# Mutating a nanobody against a Ramlibacter protein

The target is the transcriptional regulators-like protein from Ramlibacter.

Target sequence: MAKVPSKALQVLAANLERLIAEHKELNSQPKLAAAAKIDQKTVYRIVTKQNEPSTDKLEKLAKALGVQTWQLLVPGLKPGALPELAVKETSEV

Starting nanobody, numbered sequentially: QVQLQESGGGLVQPGGSLRLSCAASGSTFGIELMGWYRQVPGKERELVATITSDDFKLFADSARGRFTISRGNAKNTVYLQMNNLKPEDTAVYYCWSLKEGDGYTQTWGQGTQVTVSS

Co-folded model of the target and the binder:
Amino acid sequence: MAKVPSKALQVLAANLERLIAEHKELNSQPKLAAAAKIDQKTVYRIVTKQNEPSTDKLEKLAKALGVQTWQLLVPGLKPGALPELAVKETSEV
Amino acid sequence: QVQLQESGGGLVQPGGSLRLSCAASGSTFGIELMGWYRQVPGKERELVATITSDDFKLFADSARGRFTISRGNAKNTVYLQMNNLKPEDTAVYYCWSLKEGDGYTQTWGQGTQVTVSS
């Protein structure tokens, strides 16, 4: 019996759908799965909000898509406007 | 708007444990992620763990299996339980939050020193 997907899984699924749809090369679930070196059924289950992925699988998906892993969990992630971690300070003057 | 207060750092022997706490205050509605980064002098801050508003957890390889992340009952406090500490875990640990909004707002705590040394 399917349970209500977590907010995190809903965010992740929506982000993956958007990233796939706008990606010039990895524009299908099979292509993303191949690039990420994970099982195609795993990508399908994540995108259809059936399973939460492990940290390892999230890292593989992020690497394939050219984003940082935590960015996949940010609601409304836009491929052309990725939030950057705001920690870099210029220490040289 | 958001303020983060860390506590729980200190000096511990190898193999020991520490529990870091981070309390968020101010305009906390809309915080989507909270977590911990650490920084060794001369290196960039690195992810240790994050937790979403509904308790989905992400760990760096270095933390997996030894550290856990959790929320307090009120959900404005996040804990990092660090077990089996090693000298390479010595760093300043920063609480971090990401609040949803136009352009997303990131907030950092001031950091708490963790030193693992015999």

All structures and changes in binding described here are predicted, not measured.

## L33S+E100Y

Problem: The binder's Leu33, in CDR1, rests on target Leu73, while its Glu100, in CDR3, grazes target Pro75. Does L33S+E100Y improve recognition?

Solution: No, predicted recognition worsens, and no reliable pose emerges. Serine may give up a useful hydrophobic contact, but either mutation could be responsible.

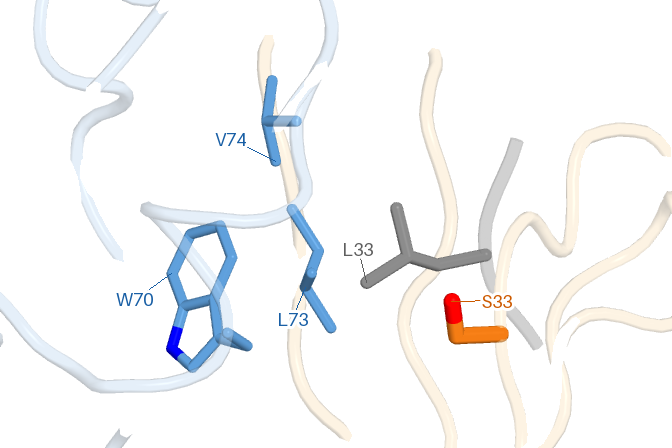
L33S near target Trp70, Leu73 and Val74, with the old side chain gray, the new one orange and target residues blue. The close-ups each come from a single predicted structure, whose polar contacts are dashed; the text counts only contacts that most of the models share.

## L33F+L58N+Q106Y

Problem: Binder Leu33 touches target Leu73, and binder Leu58 meets target Thr55, Thr69 and Trp70. Binder Gln106 hydrogen-bonds to the target backbone at Glu84 and Ala86. Does L33F+L58N+Q106Y make a better binder?

Solution: No, a far worse one is predicted, with uncertain placement. Polar asparagine may be a poor partner for target Trp70.

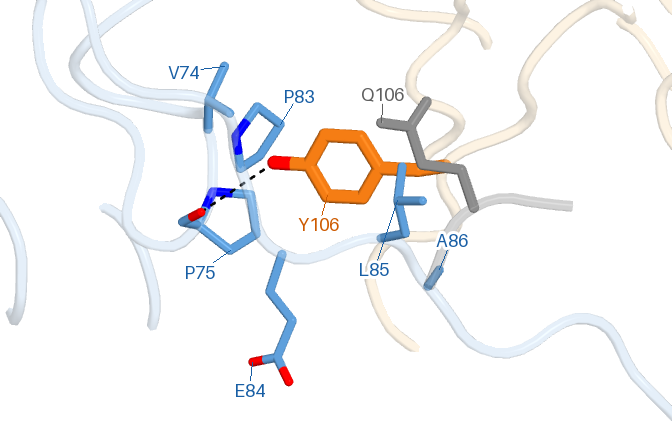
Q106Y near target Glu84, Leu85 and Ala86.

## D54Y+K57T

Problem: In CDR2, binder Asp54 touches target Lys7 and Ala8 and hydrogen-bonds to their backbone; binder Lys57 skims target Thr55. Compared with the parent sequence, does D54Y+K57T bind better?

Solution: Yes, predicted binding improves, and both mutations carry forward. The pose shifts, breaking binder Glu32's salt bridge to target Lys7. Tyr54 covers target Lys7, Ala8, Val11 and Pro75 and hydrogen-bonds to Leu73's backbone. Binder Thr57 makes no lasting contact, so the ring probably explains the gain, though it is not tested alone.

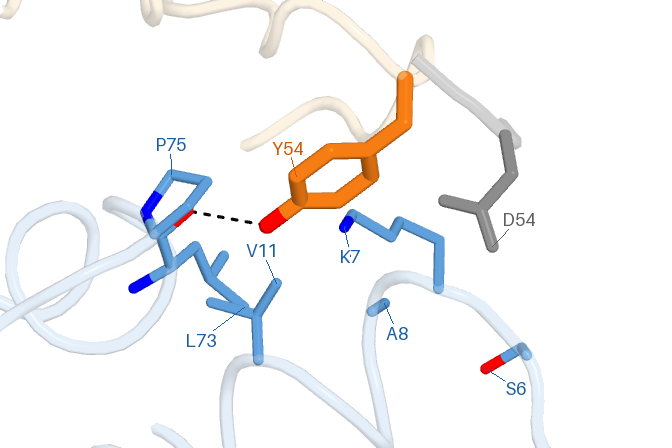
D54Y near target Lys7, Ala8, Val11, Leu73 and Pro75.

## T50G+L58G+Y104D

Problem: Binder Thr50 grazes target Trp70, and binder Leu58 now meets target Thr69, Trp70 and Leu73. In CDR3, Tyr104 touches target Val74 and Pro83 and hydrogen-bonds to Pro75's backbone. Is the T50G+L58G+Y104D variant stronger?

Solution: No, it is predicted to be far weaker, without a dependable pose. Two glycines and an aspartate probably strip away too much nonpolar surface.

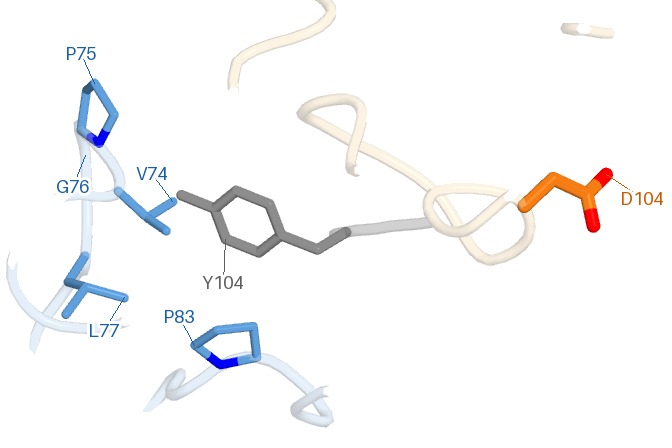
Y104D, overlaid on the parent pose, near target Val74, Pro75 and Pro83.

## Y54D+Q106G

Problem: Binder Tyr54 spans target Ala8, Val11 and Pro75, while binder Gln106 now only brushes target Glu84 and Leu85. Does Y54D+Q106G improve complementarity?

Solution: No, modelled binding worsens greatly, leaving the placement unresolved. Losing the ring likely hurts, but the starting nanobody docks with aspartate here, so glycine may add to the damage.

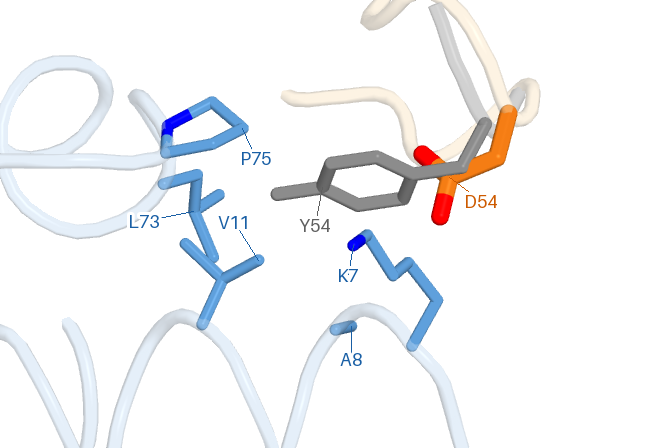
Y54D, overlaid on the parent pose, near target Ala8, Val11 and Pro75.

## L33V+F59N

Problem: Binder Leu33 now lies against target Trp70 and Val74; Phe59, in CDR2, has no stable target contact. Does L33V+F59N confer improved recognition?

Solution: Yes, predicted recognition improves, making this the parent sequence. Val33 keeps only target Trp70, binder Thr50 settles against that ring, and binder Asn59 grazes target Glu59. The smaller valine may allow closer seating, although asparagine could also contribute.

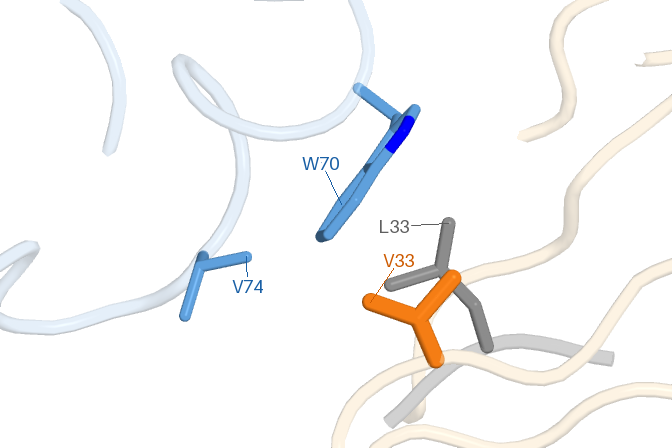
L33V near target Trp70 and Val74.

## T50Y+F56W+Q106W

Problem: Binder Thr50 meets target Trp70, and CDR2's Phe56 nestles among target Ala8, Leu58 and Leu73. Binder Gln106 touches target Pro83 and Leu85. Does T50Y+F56W+Q106W make a better binder?

Solution: No, the prediction is much worse and offers no credible pose. Three larger side chains may overcrowd surfaces already in contact.

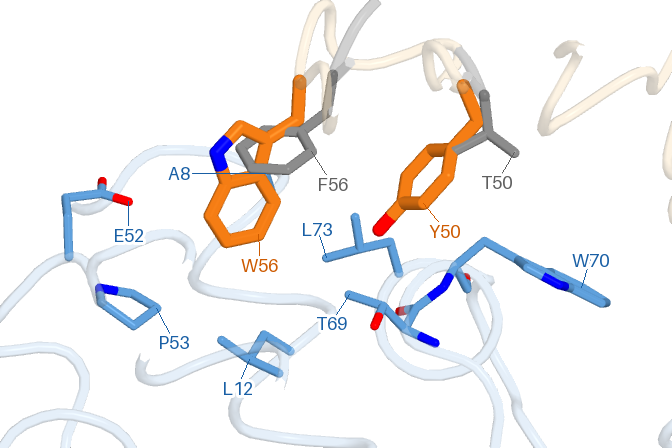
F56W+T50Y near target Ala8, Trp70 and Leu73.

## Y54W+L58I

Problem: Binder Tyr54 hydrogen-bonds to target Leu73's backbone, and binder Leu58 lies against target Thr69, Trp70 and Leu73. Does Y54W+L58I improve on the parent sequence?

Solution: No, computed binding declines sharply, and the new contacts are uncertain. Both mutations keep their chemical class, which suggests that shape matters: tryptophan is bulkier, and isoleucine branches nearer the backbone.

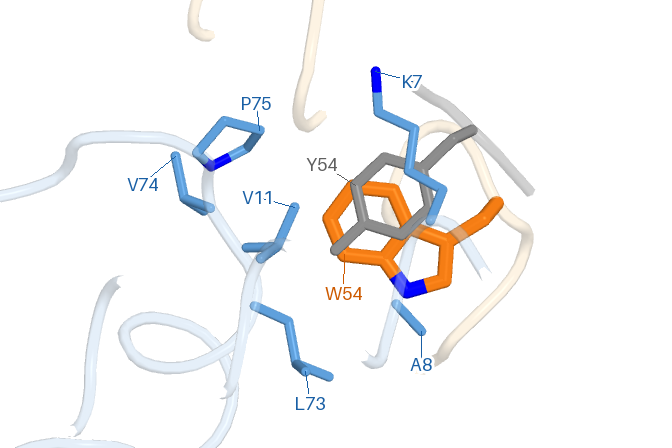
Y54W near target Val11, Leu73 and Pro75.

## Y54F+Y104F

Problem: Binder Tyr54 and Tyr104 hydrogen-bond to the target backbone at Leu73 and Lys78, respectively. Is the Y54F+Y104F variant a stronger binder?

Solution: No, it is predicted to be weaker. Phe54 still touches target Lys7, Ala8 and Val11, and Phe104 keeps target Val74 and Pro83, but both hydrogen bonds and some packing disappear. Phenylalanine lacks only the hydroxyl, so at least one hydroxyl seems to matter.

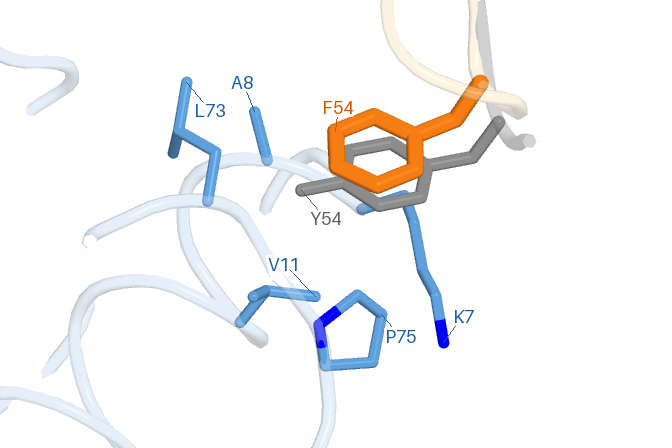
Y54F near target Lys7, Ala8, Val11 and Leu73.

## V33A+T52N

Problem: Binder Val33 rests on target Trp70, while CDR2's Thr52 just reaches target Leu73. Does V33A+T52N improve complementarity?

Solution: No, predicted binding worsens greatly, with no settled pose. Alanine may be too short to reach the ring, or asparagine too polar beside leucine.

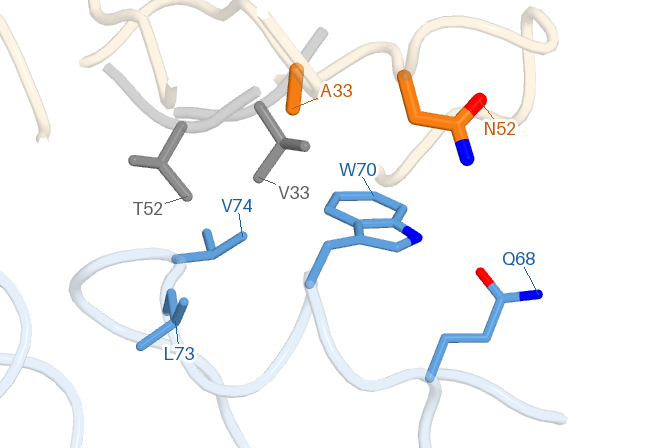
V33A+T52N near target Trp70 and Leu73.

## Y54E+Y104G

Problem: Binder Tyr54 covers the target's Val11 patch, and binder Tyr104 lies along target Val74, Ala81, Leu82 and Pro83. Does Y54E+Y104G improve recognition?

Solution: No, modelled recognition is far poorer, and the nanobody cannot be placed reliably. Removing both tyrosines probably sacrifices packing and hydrogen bonds together.

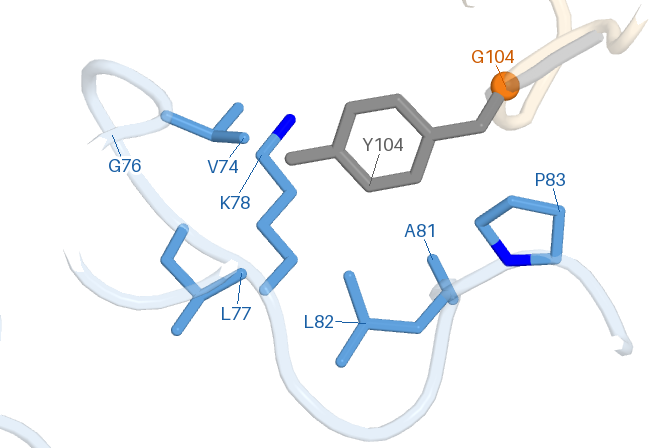
Y104G, overlaid on the parent pose, near target Lys78, Ala81, Leu82 and Pro83.

## V33Y+T50P

Problem: Binder Val33 and Thr50 both press against target Trp70. Does V33Y+T50P make a better binder?

Solution: No, a far worse one is expected, without a trustworthy pose. Tyrosine may crowd the tryptophan, while proline may distort the binder's backbone.

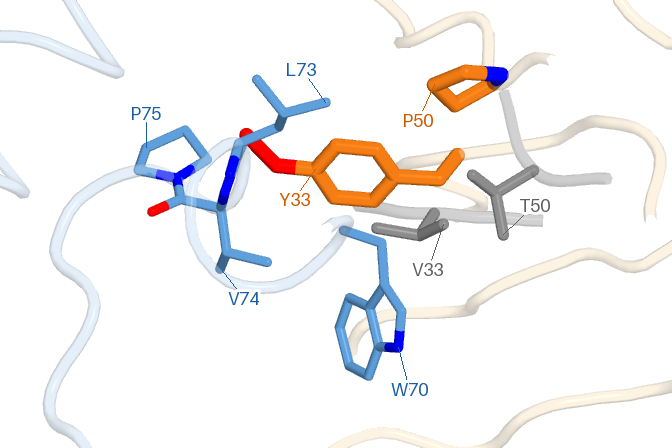
V33Y+T50P near target Trp70, Leu73 and Val74.

## V33L+T50S

Problem: Consider the same binder pair, Val33 and Thr50, on target Trp70. Compared with the parent sequence, does V33L+T50S bind better?

Solution: No, predicted binding declines. Leu33 retains target Trp70, but Ser50 hardly reaches it. Contacts gained with target Val74 and Pro75 do not compensate. Threonine's methyl group may be missed, or leucine may hold the ring farther away.

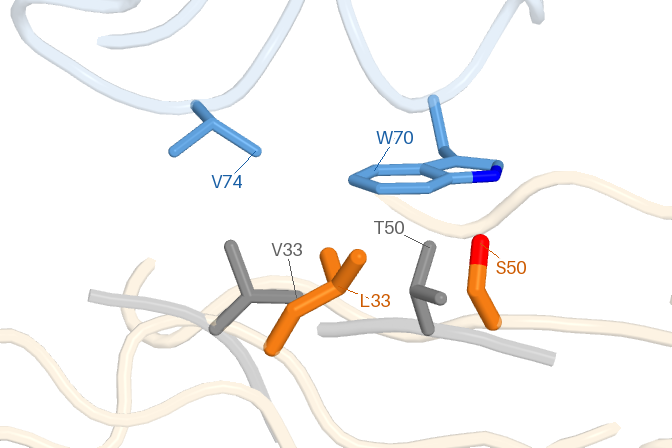
V33L+T50S near target Trp70 and Val74.

## L58E+W96Y

Problem: Binder Leu58 touches target Thr69, Trp70 and Leu73, while CDR3's Trp96 bridges target Trp70 and Leu85. Is the L58E+W96Y variant stronger?

Solution: No, it is computed to be far weaker, with no clear pose. Burying a charge is probably costly, and the smaller ring may bridge less well.

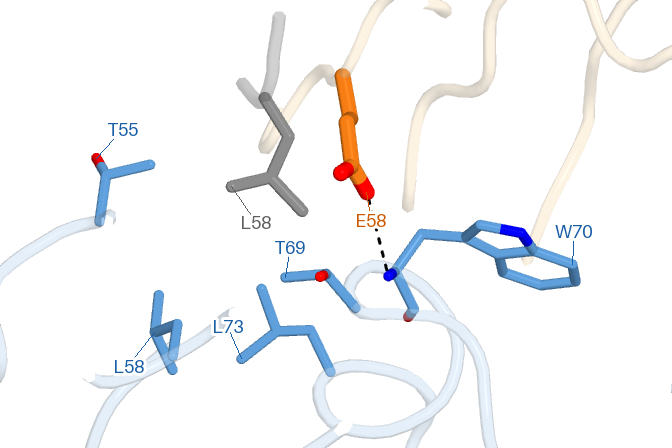
Binder L58E near target Thr69, Trp70 and Leu73.

## T50L+Y54S+F56G

Problem: Binder Thr50 meets target Trp70, while binder Tyr54 and Phe56 both engage target Ala8 and Leu73. Does T50L+Y54S+F56G improve complementarity?

Solution: No, predicted binding worsens severely, and no convincing complex forms. Losing both rings likely removes much of CDR2's contact surface; leucine's effect cannot be separated.

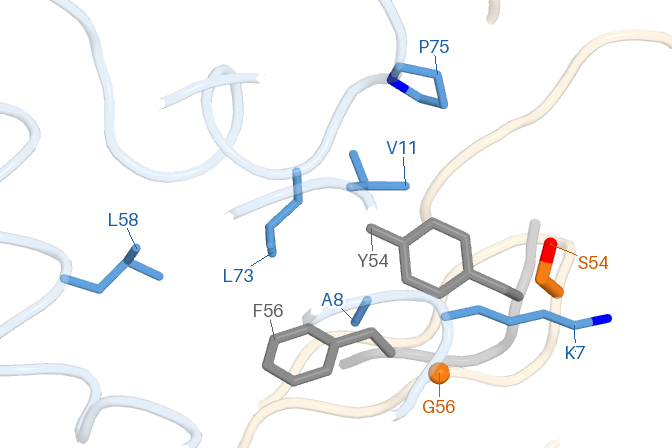
Y54S+F56G near target Ala8, Val11, Leu58 and Leu73.

## E32S+E100Q+Q106I

Problem: In the binder, CDR1's Glu32 touches target Pro75, Glu100 has no steady partner, and Gln106 meets target Pro83 and Leu85. Does E32S+E100Q+Q106I confer improved recognition?

Solution: Yes, predicted recognition improves, and all three mutations stay. Ser32 only grazes target Val74 and Pro75, Gln100 hydrogen-bonds to target Pro75's backbone, and Ile106 rests on target Leu85. Binder Asp102 gains a backbone hydrogen bond to target Lys78, and binder Leu98 replaces Tyr104 against target Val74. Shedding two charges and adding isoleucine plausibly suits this largely nonpolar loop, though no single mutation can take the credit.

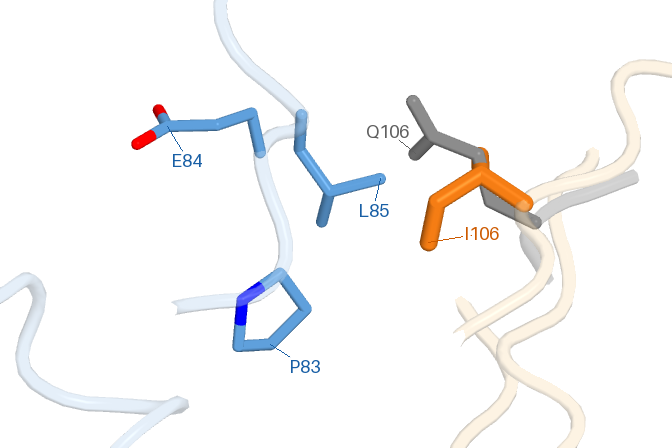
Q106I near target Pro83, Glu84 and Leu85.

## What does this target want?

The best design carries E32S+L33V+D54Y+K57T+F59N+E100Q+Q106I. It is predicted to bind far better than the start, with a confidently modelled interface.

Final sequence: QVQLQESGGGLVQPGGSLRLSCAASGSTFGISVMGWYRQVPGKERELVATITSYDFTLNADSARGRFTISRGNAKNTVYLQMNNLKPEDTAVYYCWSLKQGDGYTITWGQGTQVTVSS

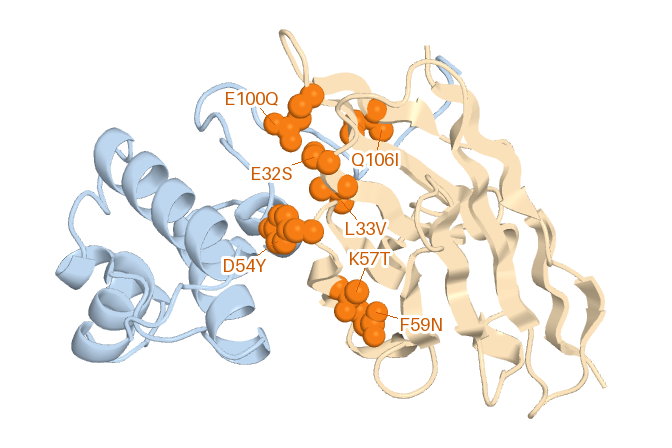
The final complex, with the target pale blue, the binder pale orange and mutated side chains as orange spheres.

The predictions favor closely fitted hydrophobic contacts reinforced by hydrogen bonds to the target backbone. Around target Trp70, they favor compact, branched Val33 and Thr50 on the binder, alongside its nonpolar Leu47, Leu58, Trp96 and Leu98. Binder Phe56 supplies a ring against target Ala8 and Leu73, while binder Tyr37, Trp96, Ile106 and Trp108 surround target Leu85.

Tyrosine is favored at binder positions 54 and 104, where it both packs and hydrogen-bonds, and neutral polar residues appear to suit 32 and 100.

The predictions disfavor large rings at binder positions 33 and 50, tiny or charged replacements for the interface aromatics, and departures from leucine at 58. Because every variant combines mutations, these position-by-position preferences remain inferences.